# Fitting an antibody Fv to a small heat shock protein domain

A tryptophan lies on one strand of this site, its broad ring covered by the antibody's light chain. Beside it, a charged loop runs into a hydrophobic strand that meets the heavy chain. The target is an SHSP domain-containing protein from an unclassified Planctomycetota bacterium. Every structure and outcome here comes from computation, not experiment.

Target: MTDIMHRVLHSSFSTGQKPPDWVPAVDISEMCDHWEVIVELAGVRHDDIEVYTENRHLTITGWRHDPSSPEKVRLHQMEIEQGQFRRRVLLPAGVDEDAITARYRDGLLRVRIPKH

Starting Fv: VH: DVQLQESGPSLVKPSQTLSLTCSVTGDSITISKWSWIRKFPGNRLEYMGYVNFEGYPVYNPSLKSRISITRDTSKNQYYLDLNSVTTEDTATYYCANNRLEYWGQGTLVTVSA VL: DIVLTQSPATLSVTPGNSVSLSCRASQSVDNYLHWYQQKSHESPRLLIKYASYLESGIPSRFRGRGRGTRFRLSINSVETEDFGMYFCQQSYSRTKTFGGGTKLEIK

A model of the two together, with the target as the first chain:
Amino acid sequence: MTDIMHRVLHSSFSTGQKPPDWVPAVDISEMCDHWEVIVELAGVRHDDIEVYTENRHLTITGWRHDPSSPEKVRLHQMEIEQGQFRRRVLLPAGVDEDAITARYRDGLLRVRIPKH
Amino acid sequence: DVQLQESGPSLVKPSQTLSLTCSVTGDSITISKWSWIRKFPGNRLEYMGYVNFEGYPVYNPSLKSRISITRDTSKNQYYLDLNSVTTEDTATYYCANNRLEYWGQGTLVTVSA
Amino acid sequence: DIVLTQSPATLSVTPGNSVSLSCRASQSVDNYLHWYQQKSHESPRLLIKYASYLESGIPSRFRGRGRGTRFRLSINSVETEDFGMYFCQQSYSRTKTFGGGTKLEIK
Repeated sequence: MTDIMHRVLHSSFSTGQKPPDWVPAVDISEMCDHWEVIVELAGVRHDDIEVYTENRHLTITGWRHDPSSPEKVRLHQMEIEQGQFRRRVLLPAGVDEDAITARYRDGLLRVRIPKH
Repeated sequence: DVQLQESGPSLVKPSQTLSLTCSVTGDSITISKWSWIRKFPGNRLEYMGYVNFEGYPVYNPSLKSRISITRDTSKNQYYLDLNSVTTEDTATYYCANNRLEYWGQGTLVTVSA
Repeated sequence: DIVLTQSPATLSVTPGNSVSLSCRASQSVDNYLHWYQQKSHESPRLLIKYASYLESGIPSRFRGRGRGTRFRLSINSVETEDFGMYFCQQSYSRTKTFGGGTKLEIK
């Protein structure tokens, strides 16, 4: 079960149109009564994060703008990904999709997925 | 498919509270952000506010003393209350998701004596 | 509040021709600028998000450009179903605002 859930939840391929500009890192933990998905979204505004479920998938999507100053005169190194992000994972069997909750703090989105 | 539907009175008297309900089907409102927008006569749009995915409201400052946006996750509904209305609050009211991708049909509310 | 000024207020065009609509912000909104279409008796429809990203299901004749304070929406070879109101909207500020709109009408 854990291996199947891990493999499914790490599926980042969307059935949508355009691939995202980047895919956020995630950690997935199983507790006795719930699952927790932690998504690293440093520098993403709360207002620019969307979380939803569809067809047994949890989708985290949104936008991260260029973190650098608009006053910059030269770029010497550019490794922080920006633009549209999307992470899509298949929910395991036995979860209560109507009771899923999420919170965002310190650049981490924590999604709690209760078991039935 | 996500669908939103506004409901409430079409006529409200000045000084009363305008109360509207948005019913959401096709998704749970517990992890999504949901907004109220209105369109005045003359095609001016005003973003009124939203309830975020943690359940906290964020309001347009121009309305802050009169507006309340709440939700009931057990009914999959969220609500607009606008206090002390005047004829200047006559508008078509829409509910929508936060990114304004899915909109309700809109409901015209007239404020008249 | 961030004021969005759209121009022209009305644009008359013969189907088949191309048009460009302008939206100017009173301060930088980076790329947090979105475009909507609203036809008579319909709800607004999202066309372009984050200045240049075409929403799923929107024809490729629509194209957005811009960053900062100046944005444009282009429609190549306007079709009869394209007539209606067009609004820009910024989400840079927590207080989201809309432009006053451009009416696209048949010449």

Binder residues are marked HC (heavy chain) or LC (light chain) and numbered sequentially along each chain. Unmarked residues are the target's. Each candidate is made from, and compared with, the parent sequence, meaning the best design so far.

## Candidate 1

The replacements are HC Asp27→Glu/Ile31→Ala/Ser32→Gly and LC Tyr50→Ser. In CDR-H1, HC Asp27 grazes Thr53, HC Ile31 rests against Val51, Ile100 and Thr101, and HC Ser32 hydrogen-bonds to the Val51 backbone. LC Tyr50, in CDR-L2, lies on Trp63 and bonds to Asp48.

The candidate ranks far worse, with no reliable binding mode predicted. Shrinking side chains on both chains probably strips too much packing, though no single replacement can be blamed.

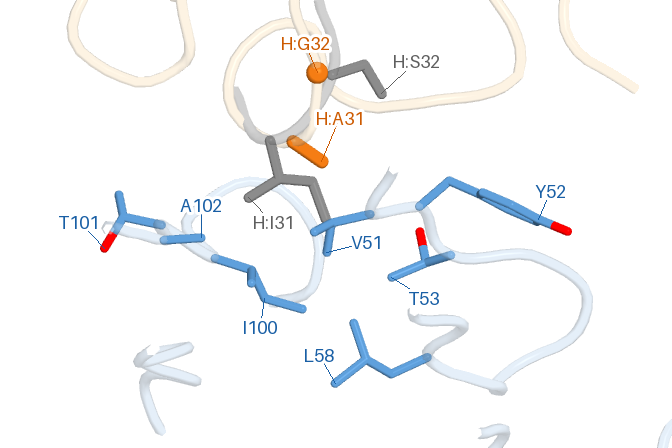
HC Ile31→Ala/Ser32→Gly laid onto the parent's pose near Val51, Ile100 and Thr101, with old side chains gray, new ones orange and target residues blue. Here and below, any dashes link polar atoms that lie close in one sampled model; the text counts only contacts that most of the models share.

## Candidate 2

HC Ser32→Arg/Lys33→Met alters neighboring CDR-H1 residues that bond to target backbone, the serine at Val51 and the lysine at His46 and Ile49.

This ranks better and becomes the parent sequence. HC Arg32 lies against Tyr52, while HC Met33 only brushes His46, Asp47 and Ile49. The gain may come from covering the aromatic ring, or from no longer having to strip water from a charged lysine.

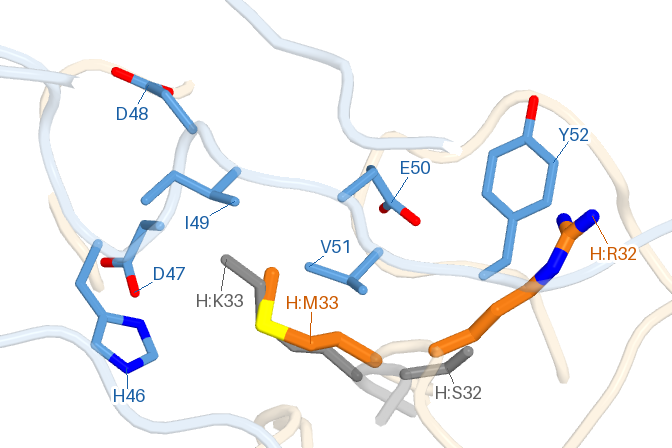
HC Ser32→Arg/Lys33→Met beside the target stretch from His46 to Tyr52.

## Candidate 3

Next is HC Glu54→Arg with LC Asn31→Leu/Tyr50→Ser/Arg94→Glu. HC Glu54, in CDR-H2, touches Arg103 and bonds to the Tyr104 backbone. LC Tyr50 covers Trp63, LC Asn31 skims it, and LC Arg94 meets Asp47.

The result ranks far worse, and the complex cannot be modelled with confidence. Both charge reversals would bring like charges together, a plausible cause alongside the lost tyrosine ring.

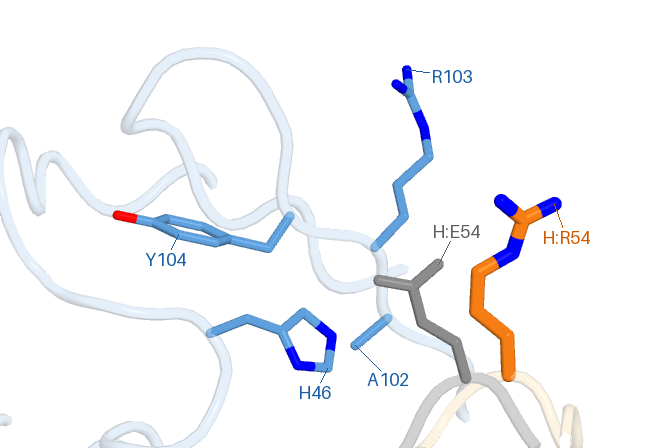
HC Glu54→Arg with His46, Arg103 and Tyr104.

## Candidate 4

HC Phe53→Ala/Asn97→Lys comes with LC Tyr50→Trp/Tyr92→Gln. HC Phe53 nestles among His46, Ile49, Ala102, Arg103, Tyr104 and Leu109, and HC Asn97 grazes Glu50. LC Tyr50 sits on Trp63, and the LC Tyr92 backbone bonds to Arg45.

Together they rank far worse, leaving the pose uncertain. Emptying the phenylalanine's pocket is the obvious suspect, but it is not tested alone.

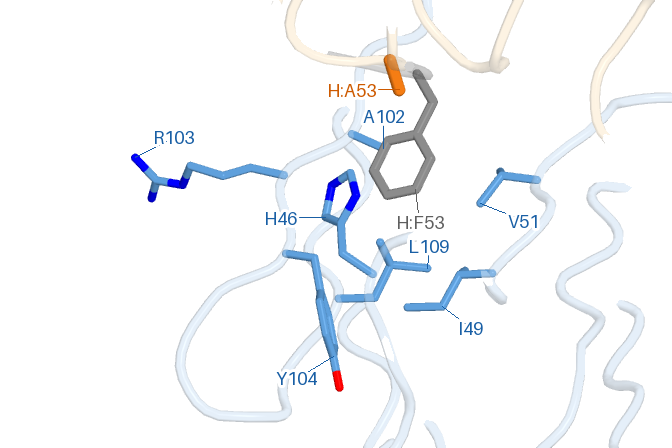
HC Phe53→Ala among His46, Ile49, Tyr104 and Leu109.

## Candidate 5

In HC Ile31→Lys/Val58→Asn, the isoleucine contacts Val51, Tyr52, Ile100 and Thr101, whereas the CDR-H2 valine has no lasting partner.

The pair ranks far worse and yields no dependable complex. A charged amine in that largely nonpolar patch seems the likelier cause.

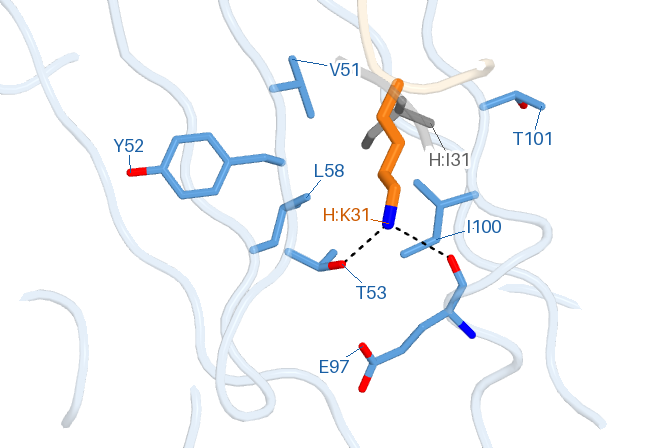
HC Ile31→Lys near Val51, Tyr52, Ile100 and Thr101.

## Candidate 6

LC Tyr53→Met/Ser91→Gly replaces a CDR-L2 ring lying against Lys18 and a CDR-L3 residue whose backbone bonds to Arg45.

The ranking is about the same, so the parent stays. LC Met53 contacts Trp63 instead, perhaps an even trade, and LC Gly91 keeps the backbone bond.

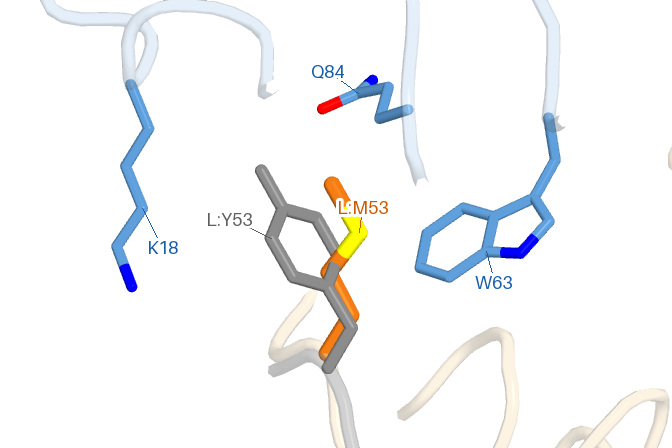
LC Tyr53→Met with Lys18, Trp63 and Gln84.

## Candidate 7

HC Ile31→Thr puts a smaller, polar, still branched residue into the patch of Val51, Tyr52, Ile100 and Thr101.

It ranks worse. The threonine bonds to the Val51 backbone and still touches Val51 and Ile100, but loses Tyr52 and Thr101. Even with HC Thr30 now bonding to the Ile100 backbone and HC Arg32 forming a salt bridge with Glu50, polar contacts apparently cannot repay the lost hydrophobic bulk.

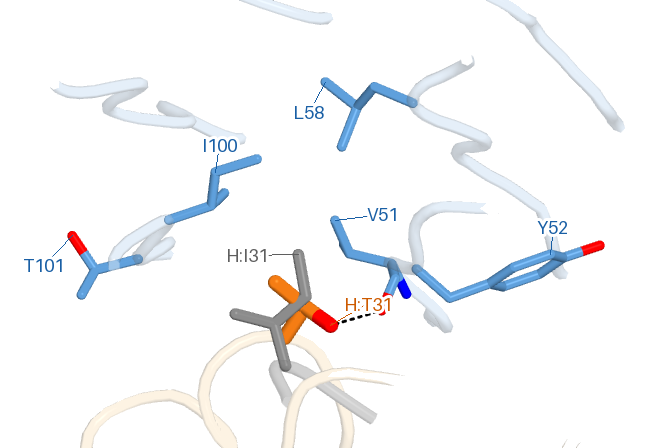
HC Ile31→Thr beside Val51, Tyr52, Ile100 and Thr101.

## Candidate 8

HC Thr30→Ile changes a CDR-H1 residue that only skims Glu97 and Asp98.

It ranks level with the parent, which is kept. The isoleucine finds no stable partner, as might be expected at the rim. Contacts gained elsewhere, including LC Tyr50 with Asp48, bring no evident benefit.

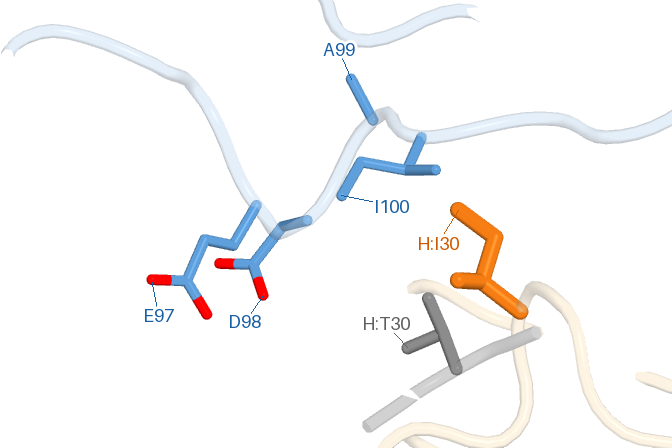
HC Thr30→Ile next to the loop from Glu97 to Ile100.

## Candidate 9

LC Ser91→Gly is now tried alone, at a residue that holds Arg45 through its main chain.

Again the ranking is essentially unchanged. Glycine makes the same bond, so the serine side chain looks dispensable.

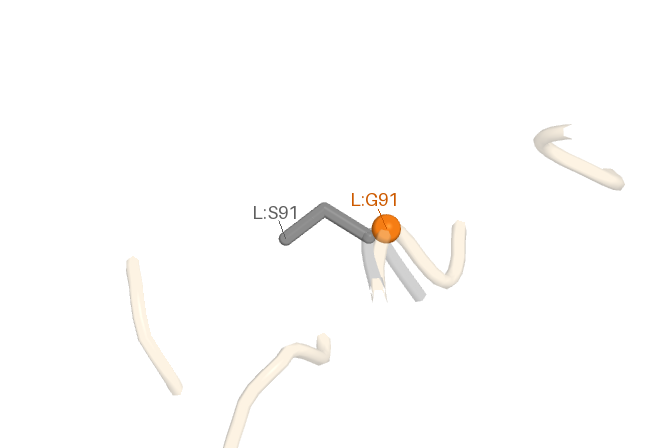
LC Ser91→Gly, with no target residue near enough to be drawn.

## Candidate 10

HC Ile31→Leu/Arg32→Val reshapes the residue in the Val51 and Ile100 patch and shortens its neighbor on Tyr52.

The candidate ranks about the same and is not kept. HC Leu31 retains Val51, Ile100 and Thr101, while HC Val32 covers Tyr52 and pairs backbone to backbone with Val51. An equally large aliphatic residue seems to serve at HC 31, and HC 32 appears not to need a positive charge.

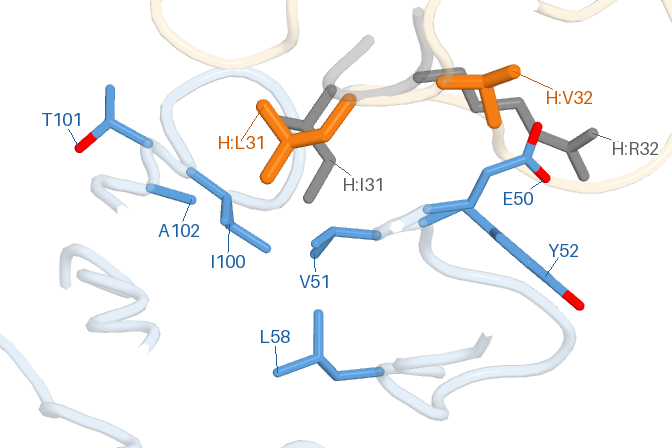
HC Ile31→Leu/Arg32→Val with Val51, Tyr52, Ile100 and Thr101.

## Candidate 11

HC Ile31→Ser leaves a short hydroxyl side chain where isoleucine meets Val51, Tyr52, Ile100 and Thr101.

On its own, this ranks far worse, and no credible pose emerges. The order of isoleucine, then threonine, then serine suggests that nonpolar volume matters here, which could also account for candidates 1 and 5.

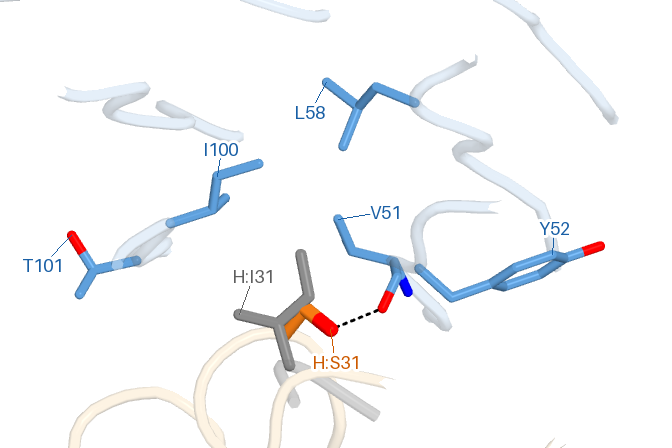
HC Ile31→Ser facing Val51, Leu58 and Ile100.

## Candidate 12

HC Arg32→Glu joins LC Tyr32→Lys/Leu54→Trp/Arg94→Met. HC Arg32 lies on Tyr52. LC Tyr32, in CDR-L1, rests against Arg45 and His65 and bonds to Asp48 and His65. LC Leu54 brushes Lys18, and LC Arg94 touches Asp47.

The set ranks far worse, without a trustworthy pose. A glutamate near Glu50, a lysine near Arg45 and the loss of arginine beside Asp47 could each contribute.

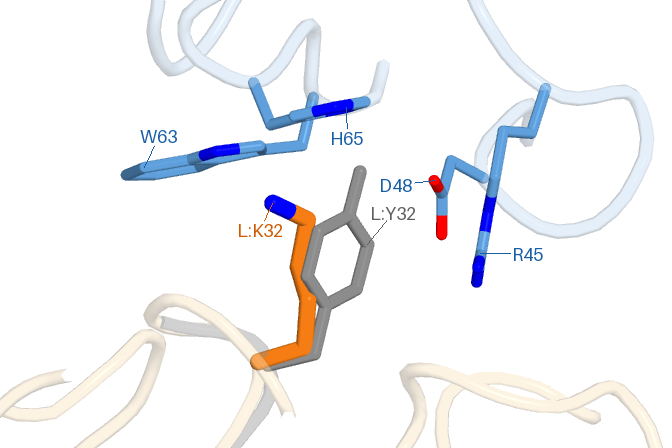
LC Tyr32→Lys laid onto the parent's pose, with Arg45, Asp48, Trp63 and His65.

## Candidate 13

HC Arg32→Ser restores the starting residue beside Tyr52, and LC Tyr92→Leu changes one whose backbone bonds to Arg45.

The ranking hardly moves, and the parent stands. HC Ser32 bonds to Glu50 and pairs with the Val51 backbone, and LC Leu92 still holds Arg45. HC Ile29 gains a backbone bond to Thr53, while HC Arg99 loses Glu50. This hints that HC Met33 matters more in candidate 2, though the light-chain replacement clouds the comparison.

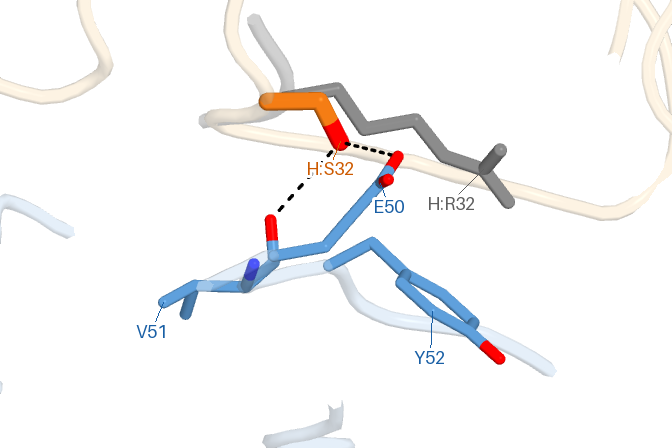
HC Arg32→Ser with Glu50, Val51 and Tyr52.

## Candidate 14

HC Ile29→Val trims a CDR-H1 side chain with no persistent target contact.

It ranks on a par with the parent and is set aside. The valine merely grazes Tyr52 and Thr53, probably too lightly to matter.

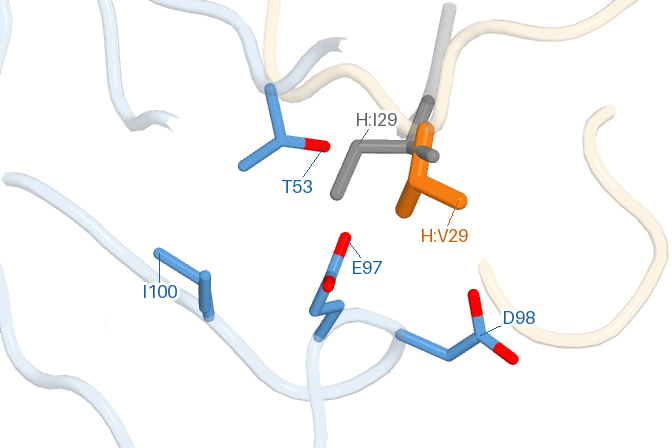
HC Ile29→Val near Thr53, Asp98 and Ile100.

## Candidate 15

HC Ile31→Leu/Tyr50→Arg is combined with LC Leu54→Trp/Tyr92→Phe. HC Ile31 fills its nonpolar patch, and HC Tyr50, in CDR-H2, bonds to Asp47. LC Leu54 skims Lys18, and the LC Tyr92 backbone holds Arg45.

This one ranks worse. Yet HC Leu31 and LC Phe92 preserve the old contacts and HC Arg50 forms a salt bridge with Asp47, while LC Trp54 finds no steady partner. The contacts do not explain the drop.

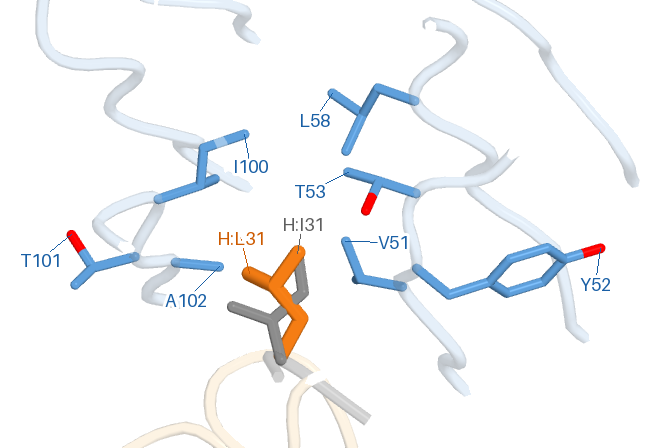
HC Ile31→Leu among Val51, Tyr52, Ile100 and Thr101.

## Candidate 16

The replacements are HC Thr30→Ile/Val58→Asn and LC Tyr92→Glu/Thr95→Pro. HC Thr30 brushes Glu97 and Asp98, and LC Tyr92 bonds to Arg45 through its backbone. HC Val58 and LC Thr95 stand clear of the target.

The candidate ranks better, and all four enter the parent sequence. HC Ile30 now touches Asp98 and LC Glu92 keeps the backbone bond, while HC Asn58 and LC Pro95 remain out of contact. New hydrogen bonds join LC Asn31 to His65, LC Lys49 to Gln84 and LC Tyr50 to Asp48. Glutamate may complement Arg45 and proline may stiffen CDR-L3, but neither is isolated, and HC Ile30 alone is neutral.

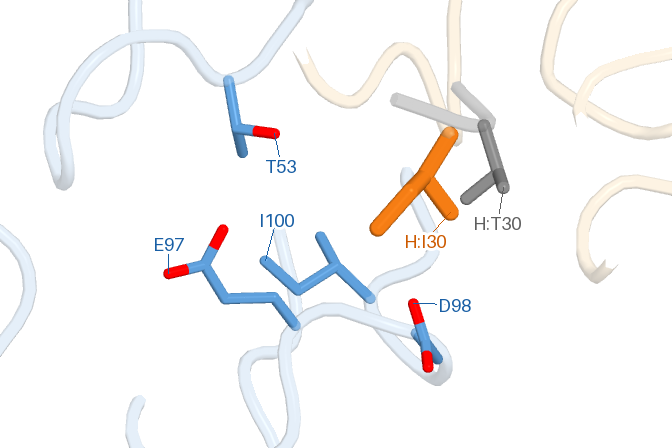
HC Thr30→Ile with Thr53, Glu97, Asp98 and Ile100.

## Candidate 17

HC Asn52→Arg lengthens a CDR-H2 side chain that rests against His46.

It ranks better and is carried forward. The arginine both lies against His46 and hydrogen-bonds to it. HC Met33 and HC Glu54 also engage the histidine, and HC Phe53 reaches Val51. The longer side chain plausibly helps seat the whole loop.

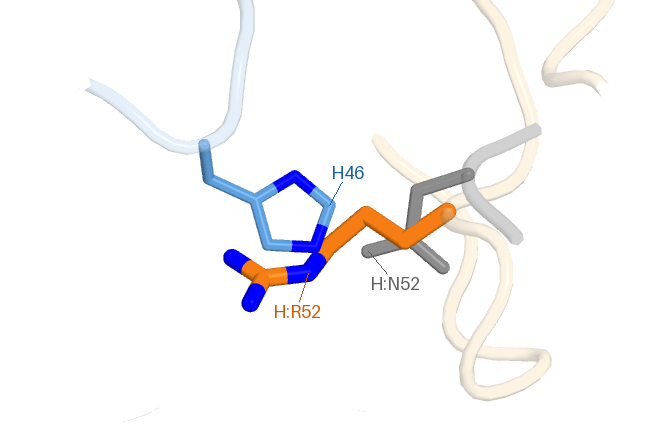
HC Asn52→Arg beside His46.

## The resulting Fv

Candidate 17 is the overall best. It carries HC Thr30→Ile/Ser32→Arg/Lys33→Met/Asn52→Arg/Val58→Asn and LC Tyr92→Glu/Thr95→Pro, and ranks far better than the start, with a moderately confident predicted interface.

Final Fv: VH: DVQLQESGPSLVKPSQTLSLTCSVTGDSIIIRMWSWIRKFPGNRLEYMGYVRFEGYPNYNPSLKSRISITRDTSKNQYYLDLNSVTTEDTATYYCANNRLEYWGQGTLVTVSA VL: DIVLTQSPATLSVTPGNSVSLSCRASQSVDNYLHWYQQKSHESPRLLIKYASYLESGIPSRFRGRGRGTRFRLSINSVETEDFGMYFCQQSESRPKTFGGGTKLEIK

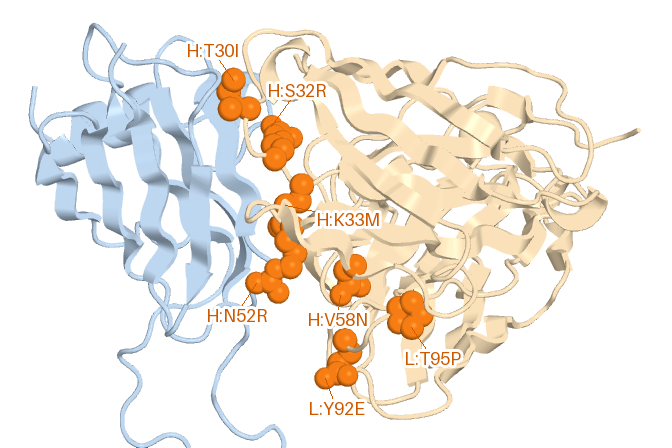
The whole final complex, with the target pale blue, the binder pale orange and side chains that differ from the start as orange spheres.

## What this target wants

The predictions favor a bulky aliphatic residue at HC 31 against Val51 and Ile100, and arginine at HC 52 on His46, with methionine nearby at HC 33. Main-chain bonds to Val51, Thr53 and Arg45 may explain why HC 29, HC 32 and LC 92 tolerate several side chains.

Less directly, since their replacements are never tested singly, the models favor keeping HC Phe53 in the pocket by Ile49 and Leu109, LC Tyr50 on Trp63, and LC Tyr32 against Arg45 and His65. The same goes for HC Glu54 beside Arg103, and for HC Tyr50 and LC Arg94 at Asp47.

They argue against small or polar residues at HC 31 and, more tentatively, against removing those aromatic rings or placing like charges opposite Arg45, Asp47, Glu50 or Arg103.